# A nanobody against dynein light chain, edit by edit

The target was dynein light chain, from Opisthokonta: MVADNADMKAAIKSVDMAEAMQEDAVAVARKAMEDFHIEKDIAQHIKKEFDGKYGSTWHCIVGRNFGSFVTHETKHFIYFYLGHVAILLFKTQ

The starting nanobody, numbered sequentially along its chain: QVQLQESGGGLVQAGGSLRLSCAASGSTVSGNPMTWYRQAPGKQREWVATMHIDGVLTYASSVEGRFTLSRDNAKNTVYLQMNSLKPEDTAVYYCNLYRDDDDYWGQGTQVTVSS

Co-folded model of the target and the binder:
């Protein structure tokens, strides 16, 4: 994948998350996409950063075409596009 | 077999406009993510814009407000309308279709923007 462009604009598709945390999710994801090129490595980095900052347990999926249906802790869910990928990030107990 | 053909490139003065086309065969443009990339000489290929599977459009900040993606399902074609072109937009533009964990690429079309 050669689309690792720091000039990516986020598009929030679905969210149940405080604004500051949303900004952090986008920032962490943008950095992960700069540093990693394989989708699972990007997802792992985001999940680990959020576990460290906000407590476990977070889950992250990064891909270009996937369906999802998940149950999440209130105020701990975001689904957004960043560049060419979709990013799903949510917390469970 | 998926094949993509880009067209519409050329030489244009700064401030001008071009419309690129990407005609697909062997797969539909509706129902697959469609992306434009560009590559200038001596530089890495960079992401320009994506039409996501649900029709949502994302653009690189360097082109937002100037470039517009669209699609014509009857012609199985996506378009990149490029307005207010700058010399920095000079590159080979590539169309990409993503299906079943594979990327499909066209051969590219040259865009040259003179000052």
């Amino acid at each position: 994948m050669v689309a690792d462009n720091a000039d990516m604009k986020a598009a929030i598709k679905s969210v149940d998350m405080a604004e500051a945390m949303q900004e952090d999710a986008v920032a962490v994801a943008r950095k992960a996409m700069e540093d990693f090129h394989i989708e699972k490595d990007i997802a792992q980095h985001i999940k680990k950063e959020f576990d460290g900052k906000y407590g476990s347990t977070w889950h992250c999926i990064v891909g270009r075409n996937f369906g999802s249906f998940v149950t999440h802790e209130t105020k701990h869910f975001i689904y957004f596009y960043l560049g060419h990928v979709a990013i799903l990030l949510f917390k469970t107990q | 077999q998926v094949q993509l053909q880009e067209s519409g490139g050329g030489l244009v003065q700064a401030g001008g406009s071009l419309r690129l086309s990407c005609a697909a065969s062997g797969s539909t443009v509706s129902g697959n993510p469609m992306t434009w990339y560009r590559q200038a000489p001596g530089k890495q290929r960079e992401w320009v814009a994506t039409m996501h599977i649900d029709g949502v459009l994302t653009y690189a900040s360097s082109v937002e407000g100037r470039f517009t993606l669209s699609r014509d399902n009857a012609k199985n074609t996506v378009y990149l309308q490029m307005n207010s072109l700058k010399p920095e937009d000079t590159a080979v533009y590539y169309c990409n279709l993503y299906r079943d964990d594979d990327d499909y690429w066209g051969q590219g079309t040259q865009v040259t923007v003179s000052s």

All structures here were computed, and every statement about binding is a prediction from a modelled interface rather than a measurement.

## CDR3 and the end of CDR2

The first variant carried D103S. In the starting design, which served as the reference, Asp103 of the nanobody's CDR3 formed a salt bridge with Arg64 in a target loop. Computed binding went down sharply, and the variant could not be placed reliably on the target. Serine is short and uncharged, so losing the ion pair was the likely cause.

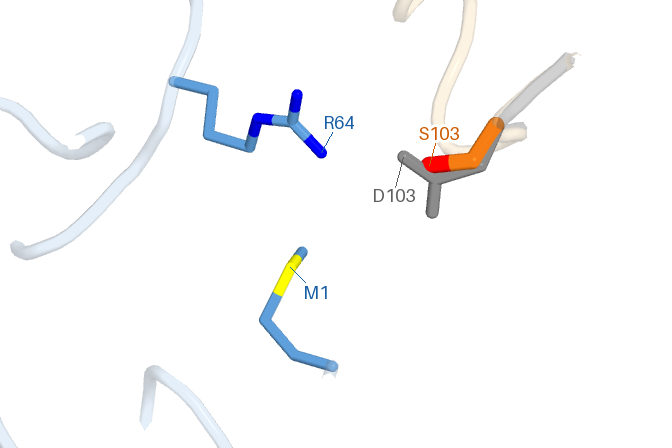
D103S overlaid on the reference pose, with the old side chain in gray, the new one in orange and the target's Met1 and Arg64 in blue. Dashes in these pictures mark polar contacts in a single prediction; the description keeps to bonds found in a majority of the models.

T58D changed a CDR2 threonine that hydrogen-bonded to the backbone of the target's Gly83. The edit was predicted to impair binding severely, and no dependable pose emerged. Threonine's hydroxyl can donate a hydrogen bond, whereas a charged aspartate can only accept one, which may have suited this stretch of backbone poorly.

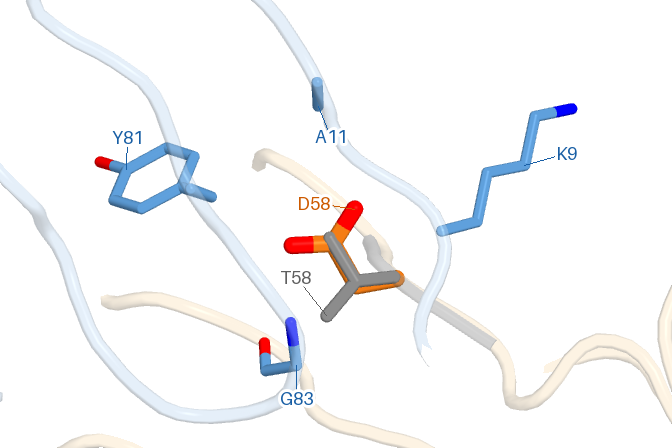
T58D overlaid on the reference pose, near the target's Lys9, Ala11, Tyr81 and Gly83.

Next door, Y59F removed the hydroxyl from a tyrosine that only grazed the target's Asp7 and Lys9. Predicted affinity stayed about the same, and the reference was kept. Phe59 had no consistent contact with the target, suggesting that the hydroxyl had contributed little.

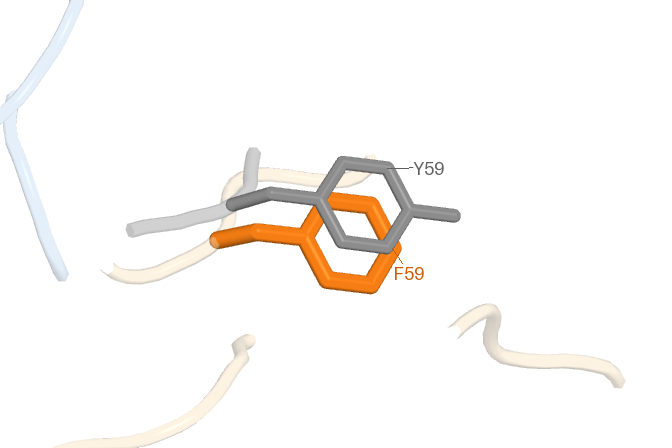
Y59F, with no target residue close enough to be drawn.

The next variant paired G31L in CDR1, where glycine brushed the target's Asn65, with D103E at the salt bridge to Arg64. Predicted affinity decreased greatly, and the binding geometry became uncertain. Glutamate keeps the charge but carries it farther out, while leucine adds bulk and restricts the backbone. Either could have been responsible.

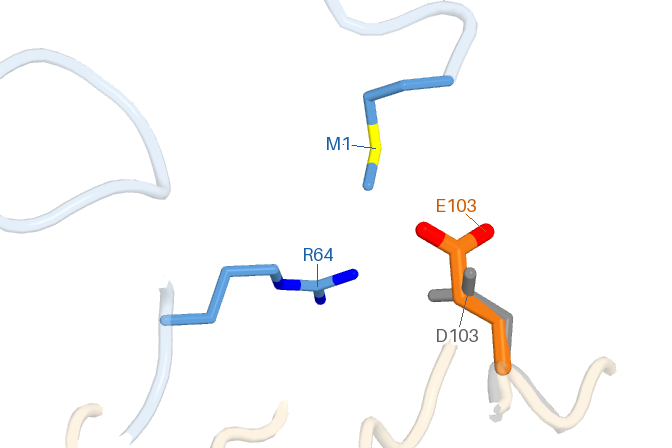
D103E overlaid on the reference pose, beside the target's Met1 and Arg64.

## CDR2 at Tyr81, CDR3 at Arg64

H52F and V56M came together in CDR2. His52 lay against the target's Tyr81 and His84 and hydrogen-bonded to the Gly83 backbone, while Val56 touched Tyr81. Computed binding went up, and this variant became the reference.

Phe52 gave up the hydrogen bond but kept Tyr81 and His84 and added Val85. Met56 reached Ala11 as well as Tyr81, and the nanobody's Thr58 also settled against Tyr81. Broader nonpolar coverage of these target strands probably outweighed the lost bond, though neither edit can be credited alone.

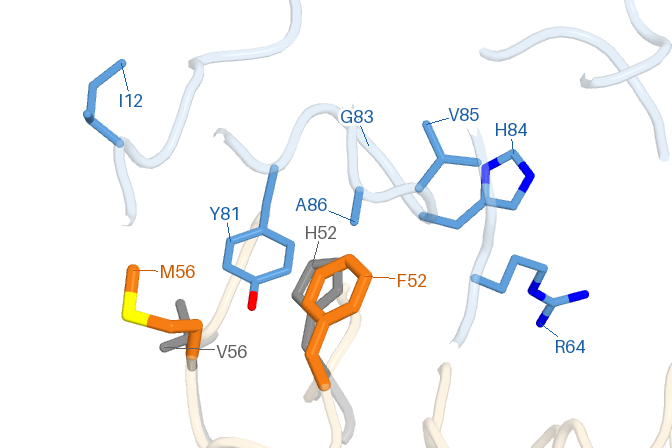
H52F and V56M, with the target's Ile12, Arg64, Tyr81, Gly83, His84, Val85 and Ala86.

In CDR3, Y98N replaced a ring resting against the target's Arg64 and Asn65, and D103Q replaced Arg64's salt-bridge partner. The pair was predicted to diminish binding drastically, and the model found no convincing placement. Arginine pairs well with both aromatic rings and carboxylates, and removing both probably left it poorly held.

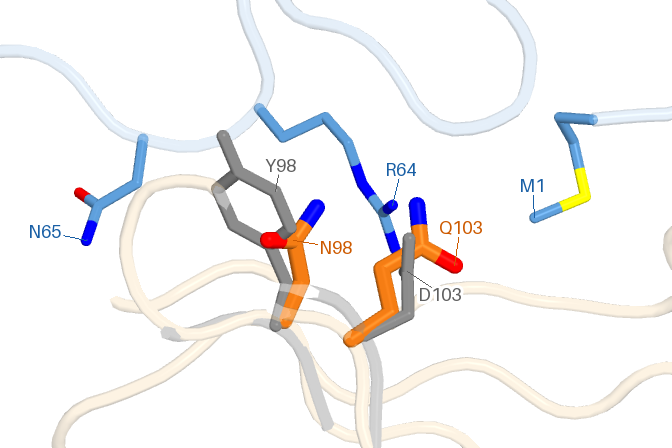
Y98N and D103Q overlaid on the reference pose, near the target's Met1, Arg64 and Asn65.

F52Y added a hydroxyl to the ring that sat among the target's Tyr81, His84 and Val85. Computed binding went down steeply. Tyr52 still touched Tyr81 and His84, and it hydrogen-bonded to the backbone of Gly83 and Val85, but it lost the nonpolar contact with Val85. The site may have been too snug for the extra hydroxyl, or the new bonds may not have repaid the cost of taking it out of water.

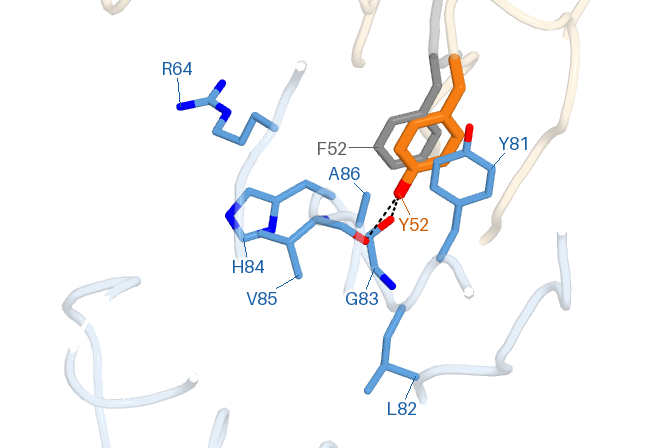
F52Y, with the target's Arg64, Tyr81, Leu82, Gly83, His84, Val85 and Ala86.

F52G removed that same ring, and was combined with D54A. The nanobody's Asp54 formed a salt bridge with the target's Lys13 and a hydrogen bond with Tyr81. Predicted affinity decreased markedly, with no trustworthy pose to inspect. Glycine offers no side chain for packing and alanine no polar group, so CDR2 presumably lost both kinds of grip.

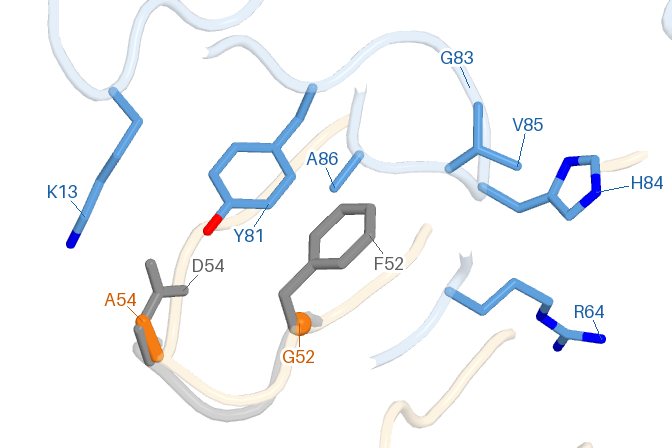
F52G and D54A overlaid on the reference pose, with the target's Lys13, Arg64, Tyr81, Gly83, His84, Val85 and Ala86.

## CDR2 from Lys13 to Asn65

D54E lengthened the acid that bound the target's Lys13 and Tyr81, while M56I replaced the methionine spanning Ala11 and Tyr81. Together they were predicted to impair binding. Glu54 preserved the salt bridge and hydrogen bond, but Ile56 touched only Tyr81. The shorter, branched side chain's failure to reach Ala11 is a plausible explanation, although glutamate's extra flexibility could also have had a cost.

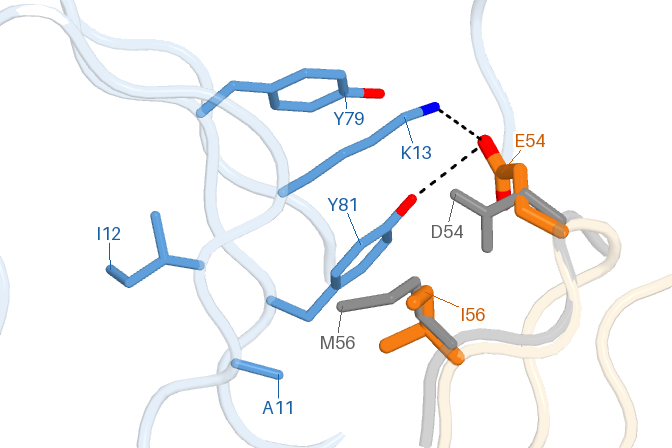
M56I and D54E, with the target's Ala11, Ile12, Lys13, Tyr79 and Tyr81.

Another variant combined T50P, at a CDR2 threonine touching the target's His84, with D54I, at the partner of Lys13 and Tyr81. Computed binding went down a long way, and the complex could not be modelled with confidence. Isoleucine cannot make aspartate's polar interactions, and proline may have distorted the backbone leading into the loop. Their effects could not be separated.

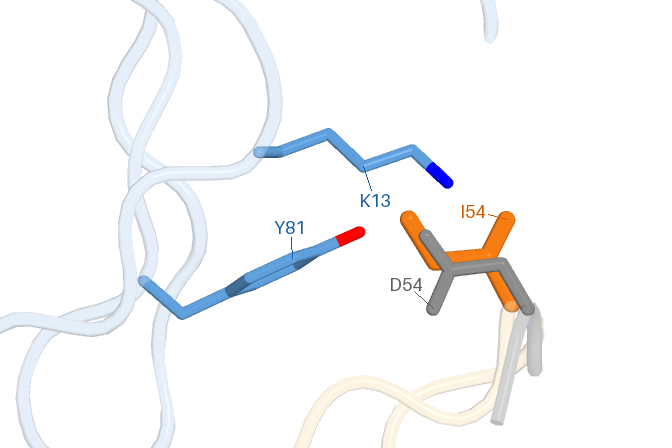
D54I overlaid on the reference pose, beside the target's Lys13 and Tyr81.

I53V trimmed a carbon from a CDR2 isoleucine that leaned on the target's Asn65. The edit was predicted to boost binding, and it was carried forward with Phe52 and Met56 as the new reference. Val53 only skimmed Asn65, and the nanobody's Tyr98 lost its contact with that residue too. The contacts do not explain the gain, though a smaller hydrophobic group might sit more comfortably beside a polar loop.

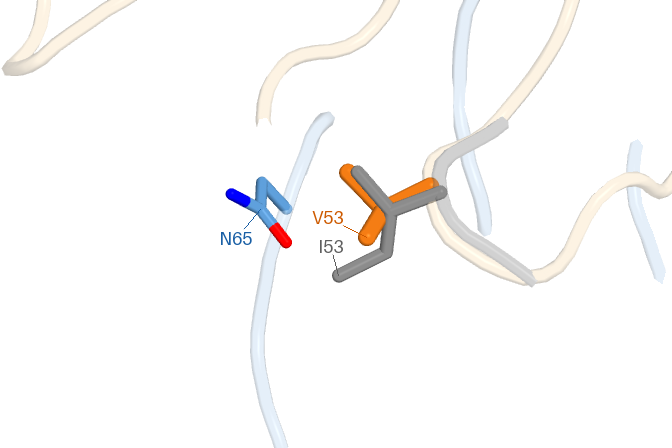
I53V, next to the target's Asn65.

## The target loops around Gly83 and Arg64

T58F replaced the threonine that touched the target's Tyr81 and hydrogen-bonded to the Gly83 backbone. It came with N96D in CDR3, where asparagine hydrogen-bonded to Arg64. Predicted affinity decreased substantially, and the pose was unreliable. Phenylalanine is bulky and cannot supply threonine's hydrogen bond. An aspartate might seem a natural partner for Arg64, but any benefit or harm from it was hidden in the combined result.

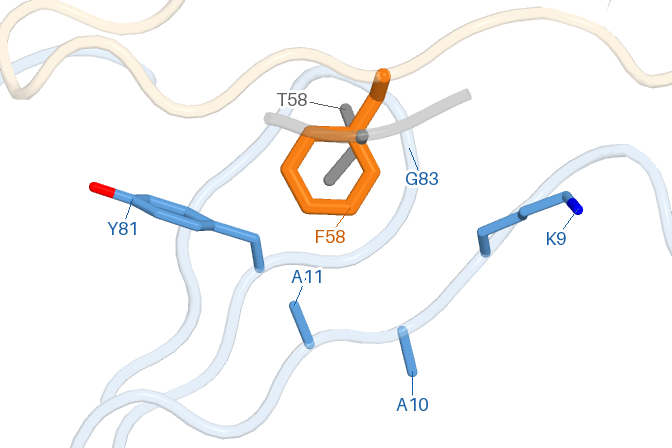
T58F, with the target's Lys9, Ala10, Ala11, Tyr81 and Gly83.

P33L changed a CDR1 proline lying against the target's Asn65, while M56V restored the original valine in place of the methionine touching Ala11 and Tyr81. Computed binding went down.

Leu33 contacted Arg64 instead of Asn65, and Val56 touched Lys13 and Tyr81 but not Ala11. Elsewhere on the nanobody, Val53 gained packing with Asn65 and Asp54 with Tyr81, while Thr58 lost Tyr81 and Asn96 lost its hydrogen bond to Arg64. Either edit might account for the decline, but losing Ala11 echoed the Ile56 variant.

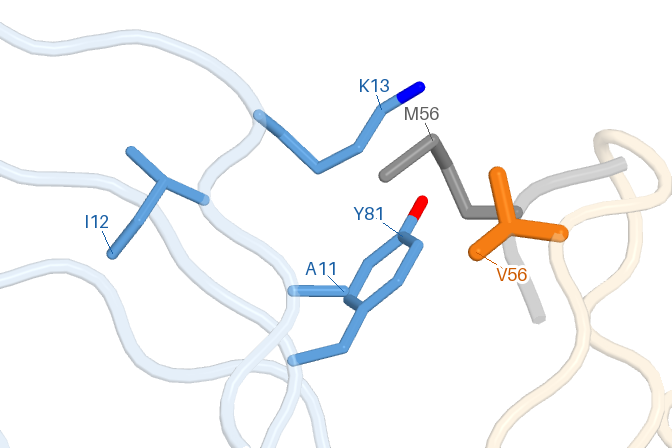
M56V, with the target's Ala11, Ile12, Lys13 and Tyr81.

T50Q put a longer polar side chain where threonine met the target's His84. It was predicted to diminish binding greatly. Gln50 kept that contact and added a hydrogen bond to the His84 backbone, but the nanobody shifted on the target. Accommodating glutamine probably disturbed the wider fit by more than the new bond was worth.

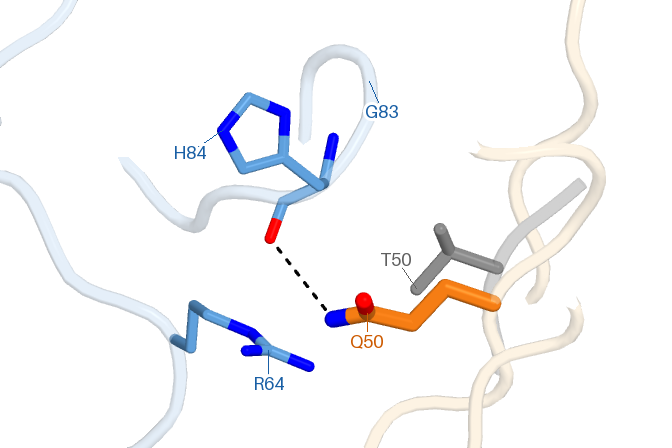
T50Q, with the target's Arg64, Gly83 and His84.

F52Y appeared again, this time with D54G, altering both the ring against the target's Tyr81, His84 and Val85 and the acid paired with Lys13 and Tyr81. Predicted affinity decreased sharply, and no credible pose was found. Tyr52 had already been costly on its own, so this variant said little about Gly54, although glycine could not have kept the salt bridge.

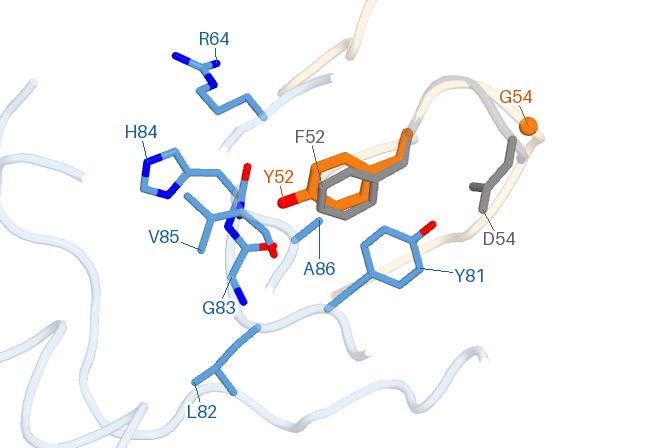
F52Y and D54G overlaid on the reference pose, with the target's Arg64, Tyr81, Leu82, Gly83, His84, Val85 and Ala86.

F52W enlarged the same CDR2 ring, while Y98I replaced the CDR3 tyrosine lying against the target's Arg64. The combination was predicted to impair binding heavily.

Trp52 kept phenylalanine's partners and added Arg64 and Ala86. Ile98 touched Arg64 and Asn65, and both its backbone and the nanobody's Asn32 hydrogen-bonded to Asn65. However, the whole pose moved. The nanobody's Trp47 traded Met8 for His84 and Asp54 pressed against Tyr81, while Thr50 lost His84 and Thr58 lost Tyr81. Tryptophan may have pushed the partners out of register, though the loss of Tyr98 could matter too. New contacts did not guarantee a better fit.

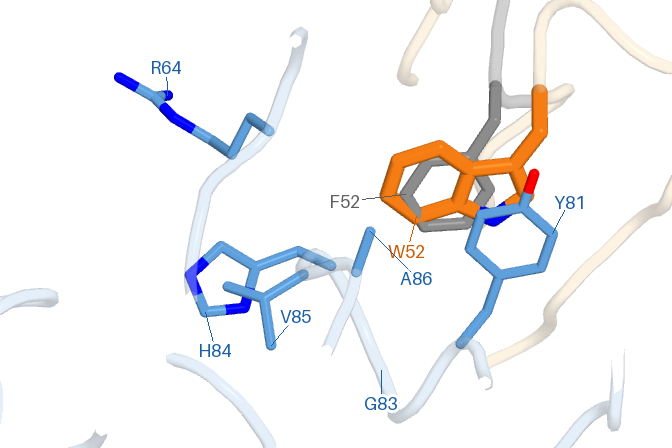
F52W, with the target's Arg64, Tyr81, Gly83, His84, Val85 and Ala86.

T58Q lengthened the side chain that met the target's Tyr81 and the Gly83 backbone. Computed binding went down. Gln58 hydrogen-bonded to the backbone of Lys9 and Gly83 and nestled against Tyr81, Leu82 and Gly83. Meanwhile, the nanobody's Thr50 lost His84, and its Glu64 lost packing with Lys9. Keeping the Gly83 bond may explain why glutamine was less costly than aspartate had been, but its length seemed to unsettle other contacts.

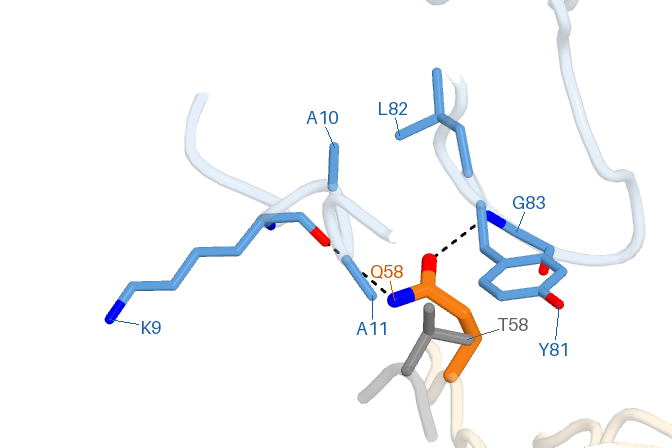
T58Q, with the target's Lys9, Ala10, Ala11, Tyr81, Leu82 and Gly83.

## CDR3 and CDR1 beside Arg64

D103Q, this time alone, swapped the acid bridging to the target's Arg64 for a neutral amide. Predicted affinity decreased dramatically, leaving the nanobody's placement in doubt. As with serine, the likely problem was the missing charge. This edit would have been enough to explain the earlier drop with Y98N.

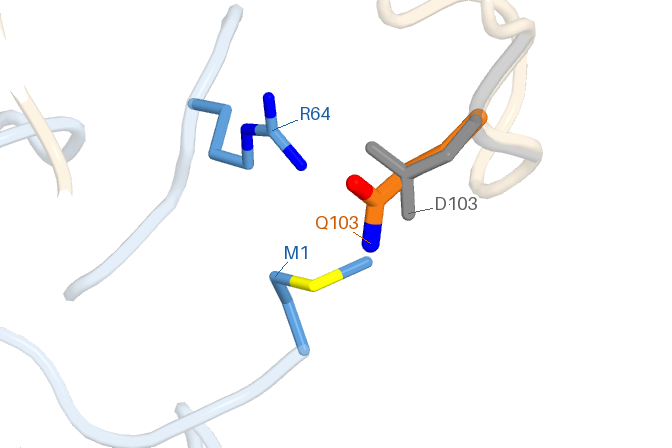
D103Q overlaid on the reference pose, beside the target's Met1 and Arg64.

T35G removed a CDR1 side chain that made only glancing contact with the target's Arg64. Computed binding was essentially unchanged, and the edit was not kept. Gly35 made no lasting target contact and the nanobody's Thr50 lost its touch on His84, suggesting that neither contact was essential.

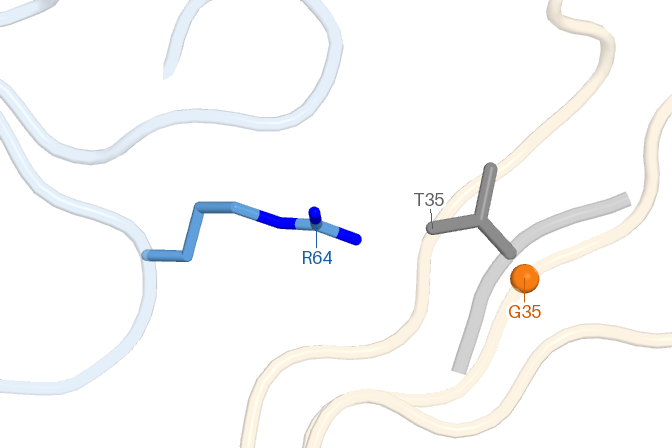
T35G, near the target's Arg64.

## The interface as a whole

The best design carried H52F, I53V and V56M, all in CDR2. Its predicted affinity increased greatly over the start, although confidence in the modelled interface was only moderate.

Its sequence was: QVQLQESGGGLVQAGGSLRLSCAASGSTVSGNPMTWYRQAPGKQREWVATMFVDGMLTYASSVEGRFTLSRDNAKNTVYLQMNSLKPEDTAVYYCNLYRDDDDYWGQGTQVTVSS

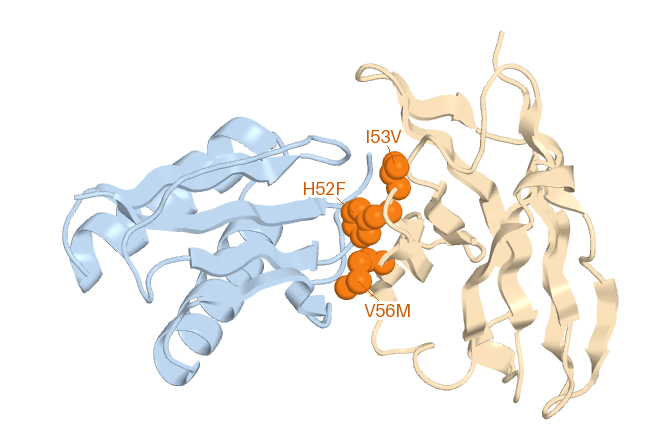
The final complex, with the target in pale blue, the nanobody in pale orange and the side chains that differ from the start as orange spheres.

The predictions favor a nonpolar CDR2 patch around the target's Tyr81, with charged partners for the nearby Lys13 and Arg64. In the patch, they favor phenylalanine at nanobody position 52, against Tyr81, His84 and Val85, and methionine at 56, long enough to reach Ala11. Valine is preferred to isoleucine at 53, and compact threonines suit 50 and 58, the latter bonding to the Gly83 backbone.

For Arg64, the clearest preference is aspartate at 103, supported by Asn96 and Tyr98. Asp54 serves Lys13 and Tyr81, though it, Asn96 and Tyr98 were only ever changed alongside other edits. The nanobody's framework residues Tyr37, Arg45, Trp47, Ser61 and Glu64 met the target's N-terminal stretch, but their importance went untested. Positions 35 and 59 each tolerated a substitution.

The predictions argue against neutralizing position 103, placing a charge at 58, or adding a hydroxyl to the ring at 52. They also disfavor longer polar side chains at 50 and 58, where extra hydrogen bonds came at the expense of the surrounding fit.